# Designing a minibinder for a Bradyrhizobium response regulator

The target is a two-component system response regulator from Bradyrhizobium.

Target sequence: MPDTRNSATSEAGVGPPSQKSMIYVVDDDHDVRKSLRFLLEAEGFDVRTFRSGTGLLGSSTRHRADCLVVDYKMAEIDGLELAHRLRRLGVSTPVVLITGYPDENISAKATSVGVRQVVLKPNLEDNLVECVRNAINVRRAAGQP

Starting binder: MKKKKKKKRKKRKRVKALLEHVIQLIERAINLFKNGISEEQREKIILYLELAIGILKKIIEIIKQ

Computed backbone of the complex, before any changes:
């Protein structure tokens, strides 16, 4: 008679698990963009790639990512400068900086420009995805839906 | 039985394409190394090799399934 306990099933079966977190990847190297897209998509993310920081800054959807994965060294605008400019435009999206040769000073440099998550290391598949998930979770815990 | 055979063939195609991409990453690293090494090129070489390792680890996971 009172078998209207559908609220639990409707939330579990209809909710937005199809709404994957969107990751923007910014790197001027085609092979790096292709590799990062694969690694992130394999972990259940949607991915969009940009060839340059200026391409991302000029995009009308620049604020729609849940996390940015950005190459530290880029020719026109490096990853730290890109993060800084995004913050000035009011884009609060978490930024994960990547490099092929991380050093201990990169975290301090990233913090000085307001970047929270820094740098991939050897064993990238474990570090990249975890960094991205942590960045998204910290943003959501801070009350940004 | 037919579905399992098709899934294995599709998996092999996917693995082949990923291995070809890994080869490209390694070739890019070797080419940078042959042309001399600046600090910027060294960082790129390391990145290509780390990405190749990451993809290879994922290939192993795919094969295990």
């Amino acid at each position: 008679m009172p078998d209207t306990r559908n609220s639990a099933t409707s939330e579990a079966g209809v909710g937005p698990p199809s709404q994957k977190s969107m990751i923007y990847v910014v790197d001027d190297d085609h092979d790096v963009r292709k590799s990062l897209r694969f690694l992130l998509e394999a972990e259940g993310f949607d991915v969009r790639t940009f060839r340059s920081g200026t391409g991302l800054l000029g995009s009308s959807t620049r604020h729609r990512a849940d996390c940015l994965v950005v190459d530290y060294k880029m020719a026109e605008i490096d990853g730290l400068e890109l993060a800084h400019r995004l913050r000035r435009l009011g884009v609060s999206t978490p930024v994960v900086l990547i490099t092929g040769y991380p050093d201990e000073n990169i975290s301090a440099k990233a913090t000085s420009v307001g970047v929270r998550q820094v740098v991939l290391k050897p064993n990238l598949e474990d570090n990249l995805v975890e960094c991205v998930r942590n960045a998204i979770n910290v943003r959501r815990a801070a009350g940004q839906p | 039985m037919k579905k399992k055979k098709k899934k294995k063939r599709k998996k092999r195609k996917r693995v082949k394409a990923l291995l070809e991409h890994v080869i490209q990453l390694i070739e890019r690293a070797i080419n940078l190394f042959k042309n001399g090494i600046s600090e910027e090129q060294r960082e790129k070489i390391i990145l290509y090799l780390e990405l190749a390792i990451g993809i290879l680890k994922k290939i192993i996971e795919i094969i295990k399934q």

All structures and binding effects here are computational predictions, not experimental measurements.

## H21K, E43S and L47F

Binder H21 hydrogen-bonds to target S35 and touches D31 and K34, while binder E43 and L47 rest on target Y101 and V32. Going by predictions, would I regret ordering H21K, E43S and L47F?

Result: Probably; predicted binding is much worse than for the parent sequence, meaning the best design so far. No reliable pose emerges. Lysine may be a poor substitute for histidine's compact, hydrogen-bonding ring.

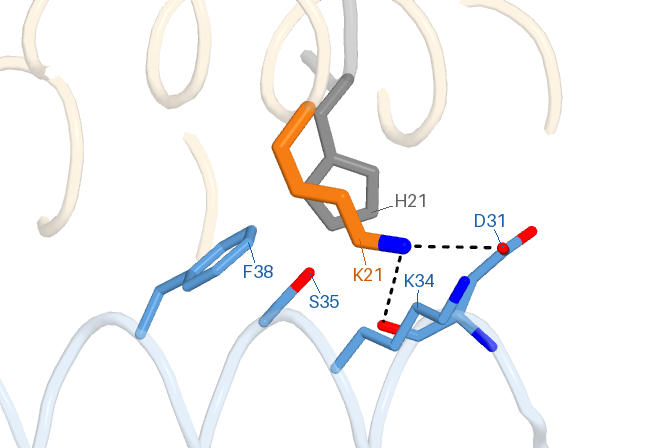
H21K near target D31, K34, S35 and F38, with the old side chain gray, the new one orange and target residues blue. Each close-up shows one of several predicted models, with close polar atoms joined by dashes; the text counts only contacts that most of the models share.

## L47M, L51I and K57E

Binder L47 touches target V32, binder L51 nestles among target V32, S35, L36 and L124, and binder K57 meets target E125. Do L47M, L51I and K57E disrupt the modelled association?

Result: Yes, predicted association weakens, and the pose is uncertain. Isoleucine's branching may fit poorly, or E57 may repel target E125.

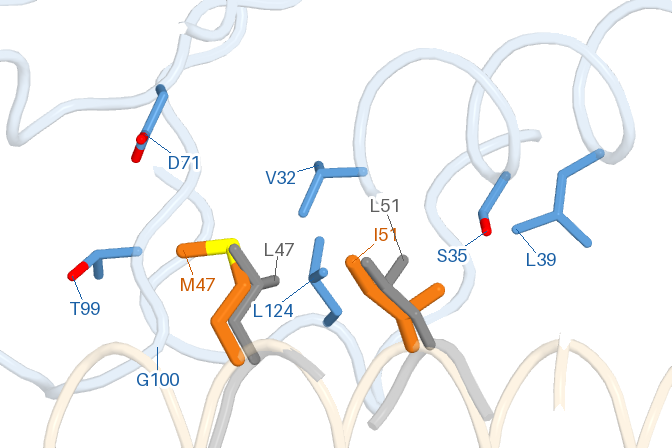
L51I and L47M with target V32, S35, L39 and L124.

## L18I and H21Y

On the binder's first helix, L18 leans on target F38 and H21 bonds to target S35. Would L18I with H21Y tighten or loosen the predicted grip?

Result: Loosen it, in a model with no dependable placement. Tyrosine may be too long to reproduce histidine's bond.

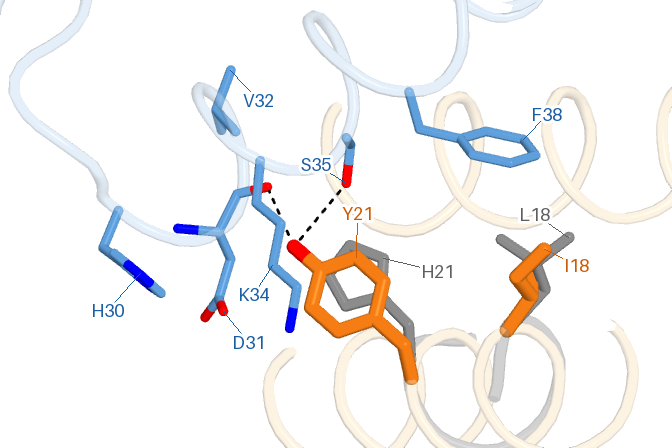
H21Y and L18I beside target D31, K34, S35 and F38.

## R28K, Y48W and G54Y

Binder R28 forms salt bridges with target D29 and D31. Binder Y48 hydrogen-bonds to target D29 and touches V32, while binder G54 grazes target L39 and E125. Where does the R28K, Y48W, G54Y mutant land relative to the parent sequence?

Result: On par in predicted binding, so the parent stays. K28 keeps both bridges, and Y54 reaches target L39, L124 and E125. W48 holds target D29 but loses V32, and binder K44 loses its bridge to D29. Gains and losses may cancel.

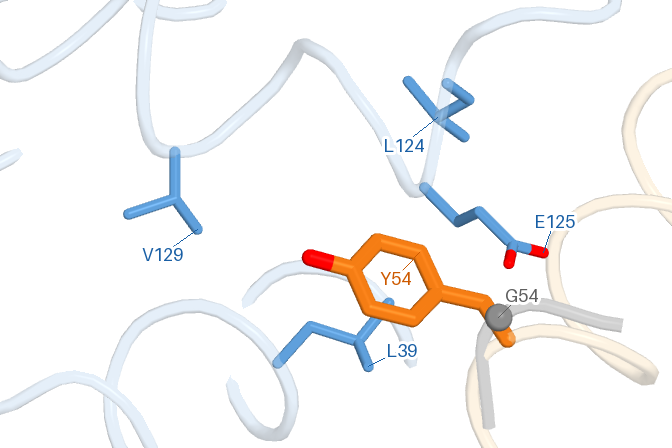
G54Y with target L39, L124, E125 and V129.

## L18I, E43L and E61F

Binder L18 contacts target F38, binder E43 contacts target Y101, and binder E61 has no lasting partner. What do L18I, E43L and E61F do to computed binding?

Result: They leave it about unchanged and are not kept. I18 retains target F38, L43 touches target G100 and Y101, and F61 finds nothing. This tolerance of L18I points to H21Y as the earlier problem.

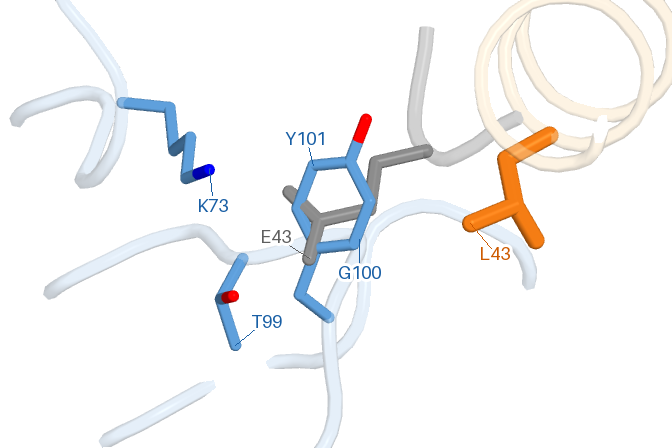
E43L near target K73, T99, G100 and Y101.

## H21Q and Y48T

Binder H21 and Y48 hydrogen-bond to target S35 and D29, respectively. Do the predictions suggest I'd regret ordering H21Q with Y48T?

Result: Probably; computed binding falls sharply, without a credible pose. Both replacements can form hydrogen bonds, but both lack rings, and threonine is probably too short to reach target D29.

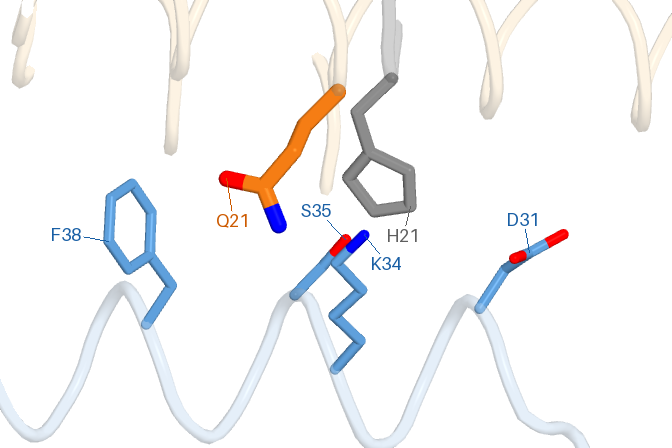
H21Q beside target D31, K34, S35 and F38.

## L25R, E43Y and G54L

Binder L25 skims target D31 and S35, binder E43 lies on target Y101, and binder G54 skims target L39 and E125. Are L25R, E43Y and G54L expected to disrupt association?

Result: Yes, predicted association suffers, and the binder's position is unresolved. Position 54 has already accepted tyrosine, so crowding at 25 or 43 seems likelier.

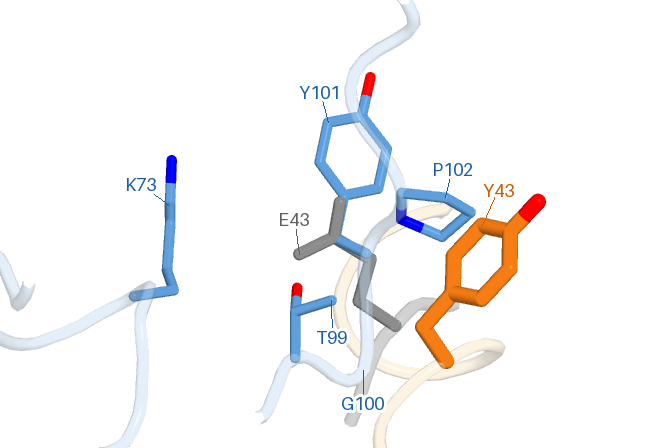
E43Y near target K73, G100, Y101 and P102.

## K2L and K58V

Binder K2 makes no steady contact. Binder K58 lies against target F38 and A42 and forms a salt bridge with the target's E43. Would K2L with K58V tighten or loosen the modelled grip?

Result: Neither, by prediction, and the parent stands. L2 finds no partner and V58 keeps only target A42, suggesting the bridge is dispensable.

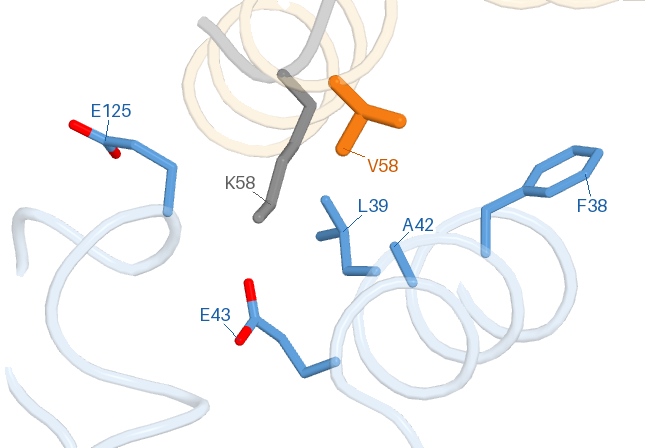
K58V with target F38, L39, A42 and E43.

## K44R and L51K

Binder K44 pairs with target D29, and binder L51 fills the patch around target V32, L36 and L124. Where does the K44R, L51K mutant land against the parent sequence?

Result: Far below it in predicted binding, with no trustworthy pose. K44R preserves charge, so the likelier cost is burying lysine among hydrocarbon side chains.

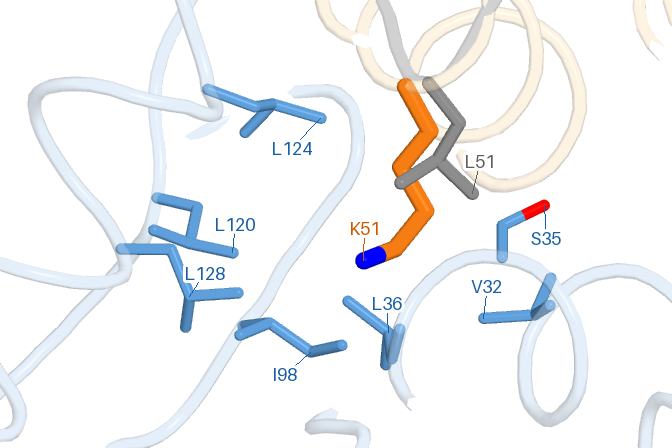
L51K laid onto the parent's pose, near target V32, S35, L36 and L124.

## E43K and L51R

Binder E43 touches a target loop at Y101, while binder L51 covers target V32, L36 and L124. How do E43K and L51R affect computed binding?

Result: They severely impair it, leaving no convincing arrangement. Arginine would probably shed water here without finding a compensating charge, though E43K may contribute.

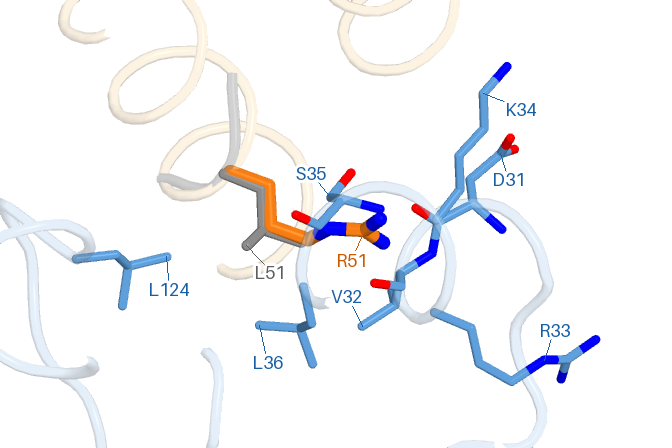
L51R laid onto the parent's pose, near target V32, S35, L36 and L124.

## L18W, H21R and I46N

Binder L18 meets target F38, binder H21 bonds to target S35, and binder I46 rests on target G100 and Y101. On predicted binding, would I regret ordering L18W, H21R and I46N?

Result: Probably; modelled binding worsens and the docking is unclear. Tryptophan and arginine may crowd the target helix.

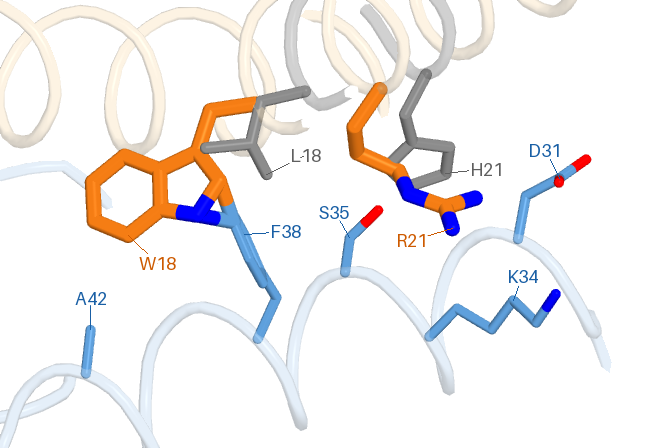
H21R and L18W with target D31, K34, S35 and F38.

## I46Q and K57Y

Binder I46 lies against target G100 and Y101, and binder K57 against target E125. Do I46Q and K57Y disrupt the predicted association?

Result: No, computed association is essentially unaffected, and neither is kept. Q46 loses the loop, Y57 still touches target E125, and binder I55 gains target L39. The loop contact appears nonessential.

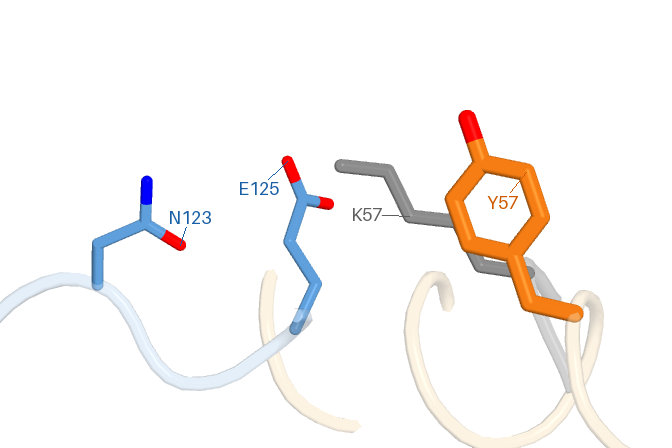
K57Y beside target N123 and E125.

## H21N, L25W and K44H

Binder H21 bonds to target S35, binder L25 brushes target D31 and S35, and binder K44 bridges to target D29. Would H21N, L25W and K44H tighten or loosen the expected grip?

Result: Loosen it greatly in the prediction, which settles on no pose. Every H21 replacement has accompanied a loss, suggesting histidine fits specifically, although none is tested alone.

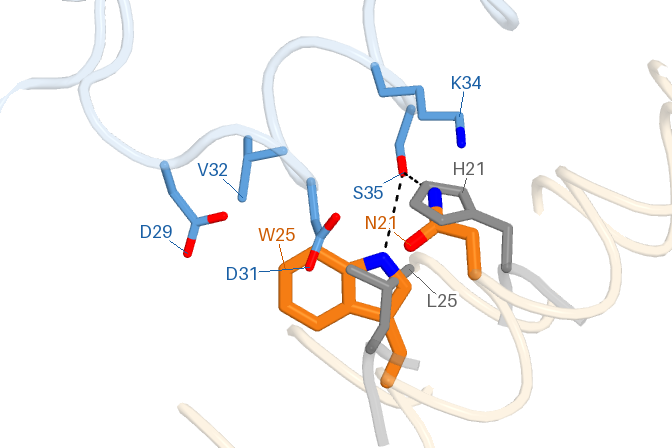
H21N and L25W near target D29, D31, K34 and S35.

## L47E and K58V

Binder L47 touches target V32, while binder K58 contacts target F38, A42 and E43. Where does the L47E, K58V mutant land relative to the parent sequence?

Result: Above it in predicted binding, becoming the new parent. E47 keeps target V32 and forms a salt bridge with K121, despite nearing acidic D27. V58 touches target F38 and A42, and binder E50 and I53 gain target E125. Since K58V was in a neutral mutant, the new bridge is the likelier cause.

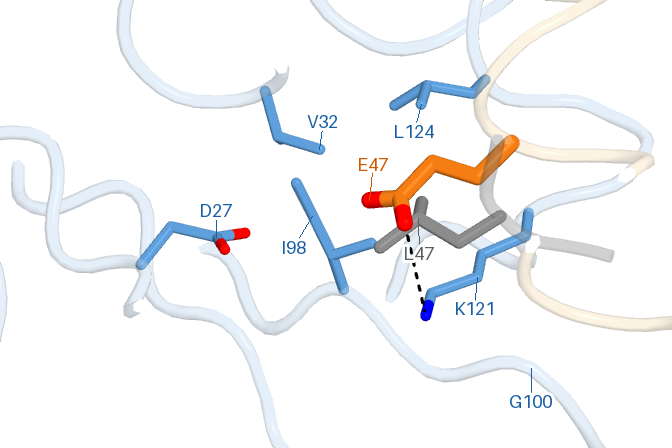
L47E with target D27, V32, K121 and L124.

## R28K, N31S and K34E

Binder R28 bridges to target D29 and D31, while the binder's N31 and K34 lack steady target contacts. What do R28K, N31S and K34E do to modelled binding?

Result: They greatly enhance predicted binding, and all three carry forward. K28 bridges only to target D31, binder H21 gains packing against target S35, and S31 and E34 remain unengaged. These contacts hardly explain so large a gain, and no change can be credited alone.

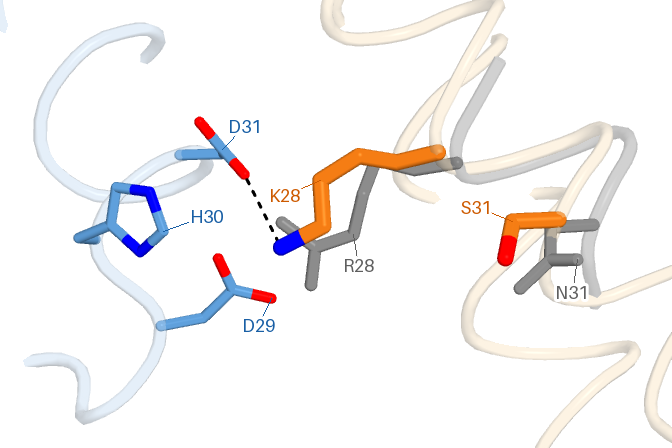
R28K and N31S near target D29, H30 and D31.

## E43F and L51F

Binder E43 now grazes target G100 and Y101, and binder L51 sits on target V32, S35 and L124. Judging by the model, would I regret ordering E43F with L51F?

Result: Probably; predicted binding drops steeply. F43 touches target Y101 and P102. F51 gains target L36 and L39 but loses L124, while binder Y48 and I53 lose target V32 and E125. A rigid ring at 51 may unseat its neighbors, so hydrophobicity alone seems insufficient.

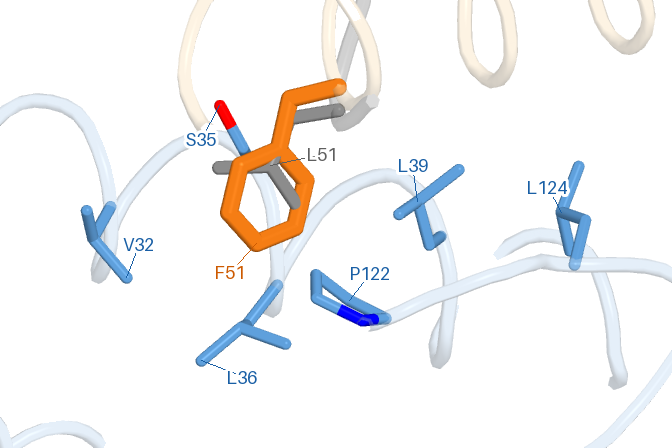
L51F with target V32, S35, L36, L39 and L124.

## A17D and I62M

Neither A17 nor I62 of the binder steadily touches the target. Do A17D and I62M disrupt the computed association?

Result: No, predicted association improves, making this mutant the parent sequence. Neither new residue engages the target, and binder E47 now nears acidic target D71. The contacts do not explain the gain.

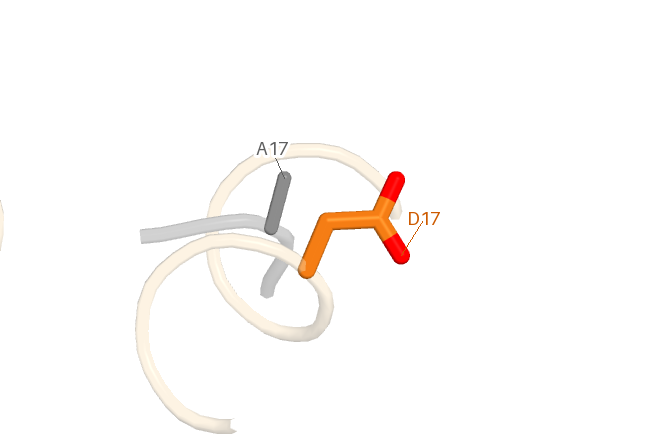
A17D, with no target residue close enough to draw.

## E43D and I55D

Binder E43 touches target G100, and binder I55 covers target S35 and L39. Would E43D with I55D tighten or loosen the predicted grip?

Result: Loosen it markedly in the model, so both are dropped. D43 touches target Y101, while D55 hydrogen-bonds to target S35 but abandons L39. The binder shifts, and its H21 bonds to target D31 instead of S35. A charge probably suits this partly nonpolar surface poorly.

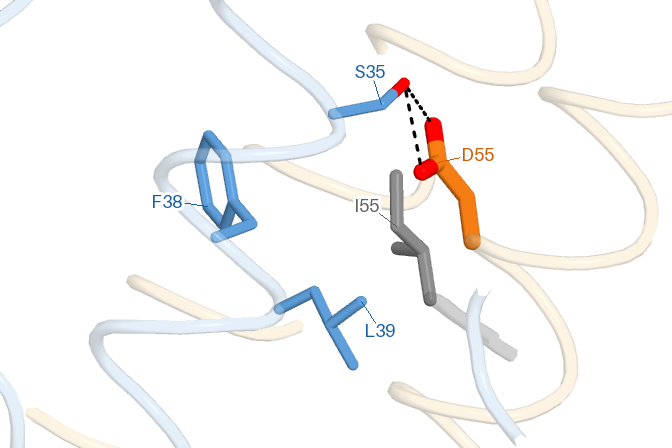
I55D beside target S35, F38 and L39.

## What does this target want from a binder?

The best design carries A17D, R28K, N31S, K34E, L47E, K58V and I62M. Its interface is confidently modelled, and its predicted binding far exceeds the start's.

Final binder: MKKKKKKKRKKRKRVKDLLEHVIQLIEKAISLFENGISEEQREKIIEYLELAIGILKVIIEMIKQ

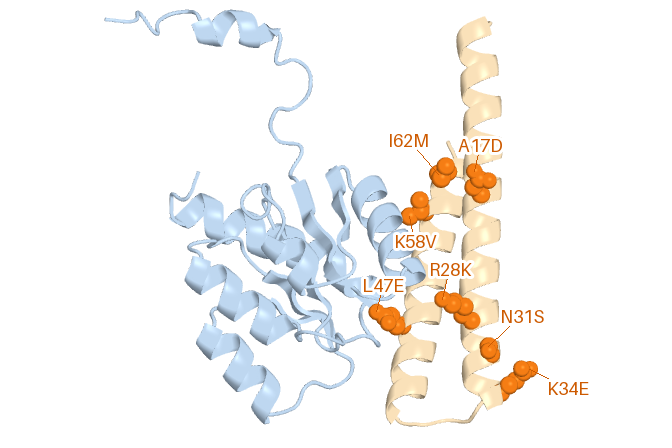
The final complex, with the target pale blue, the binder pale orange and changed side chains as orange spheres.

The predictions favor a nonpolar center: binder L51 against target V32, L36 and L124, binder I55 on target L39, and an aliphatic residue at 18 on target F38. Around it, they favor binder H21 hydrogen-bonding to target S35 and an aromatic hydrogen-bond donor at 48 facing target D29. Binder lysines 28, 44 and 57 pair with target D31, D29 and E125, while binder E47 pairs with target K121.

Binder positions 46, 54 and 58 appear more forgiving. The predictions argue against replacing H21, putting charge or a different shape at 51, or placing an acid at 55, though each of these lessons is inferred from mutants with several changes.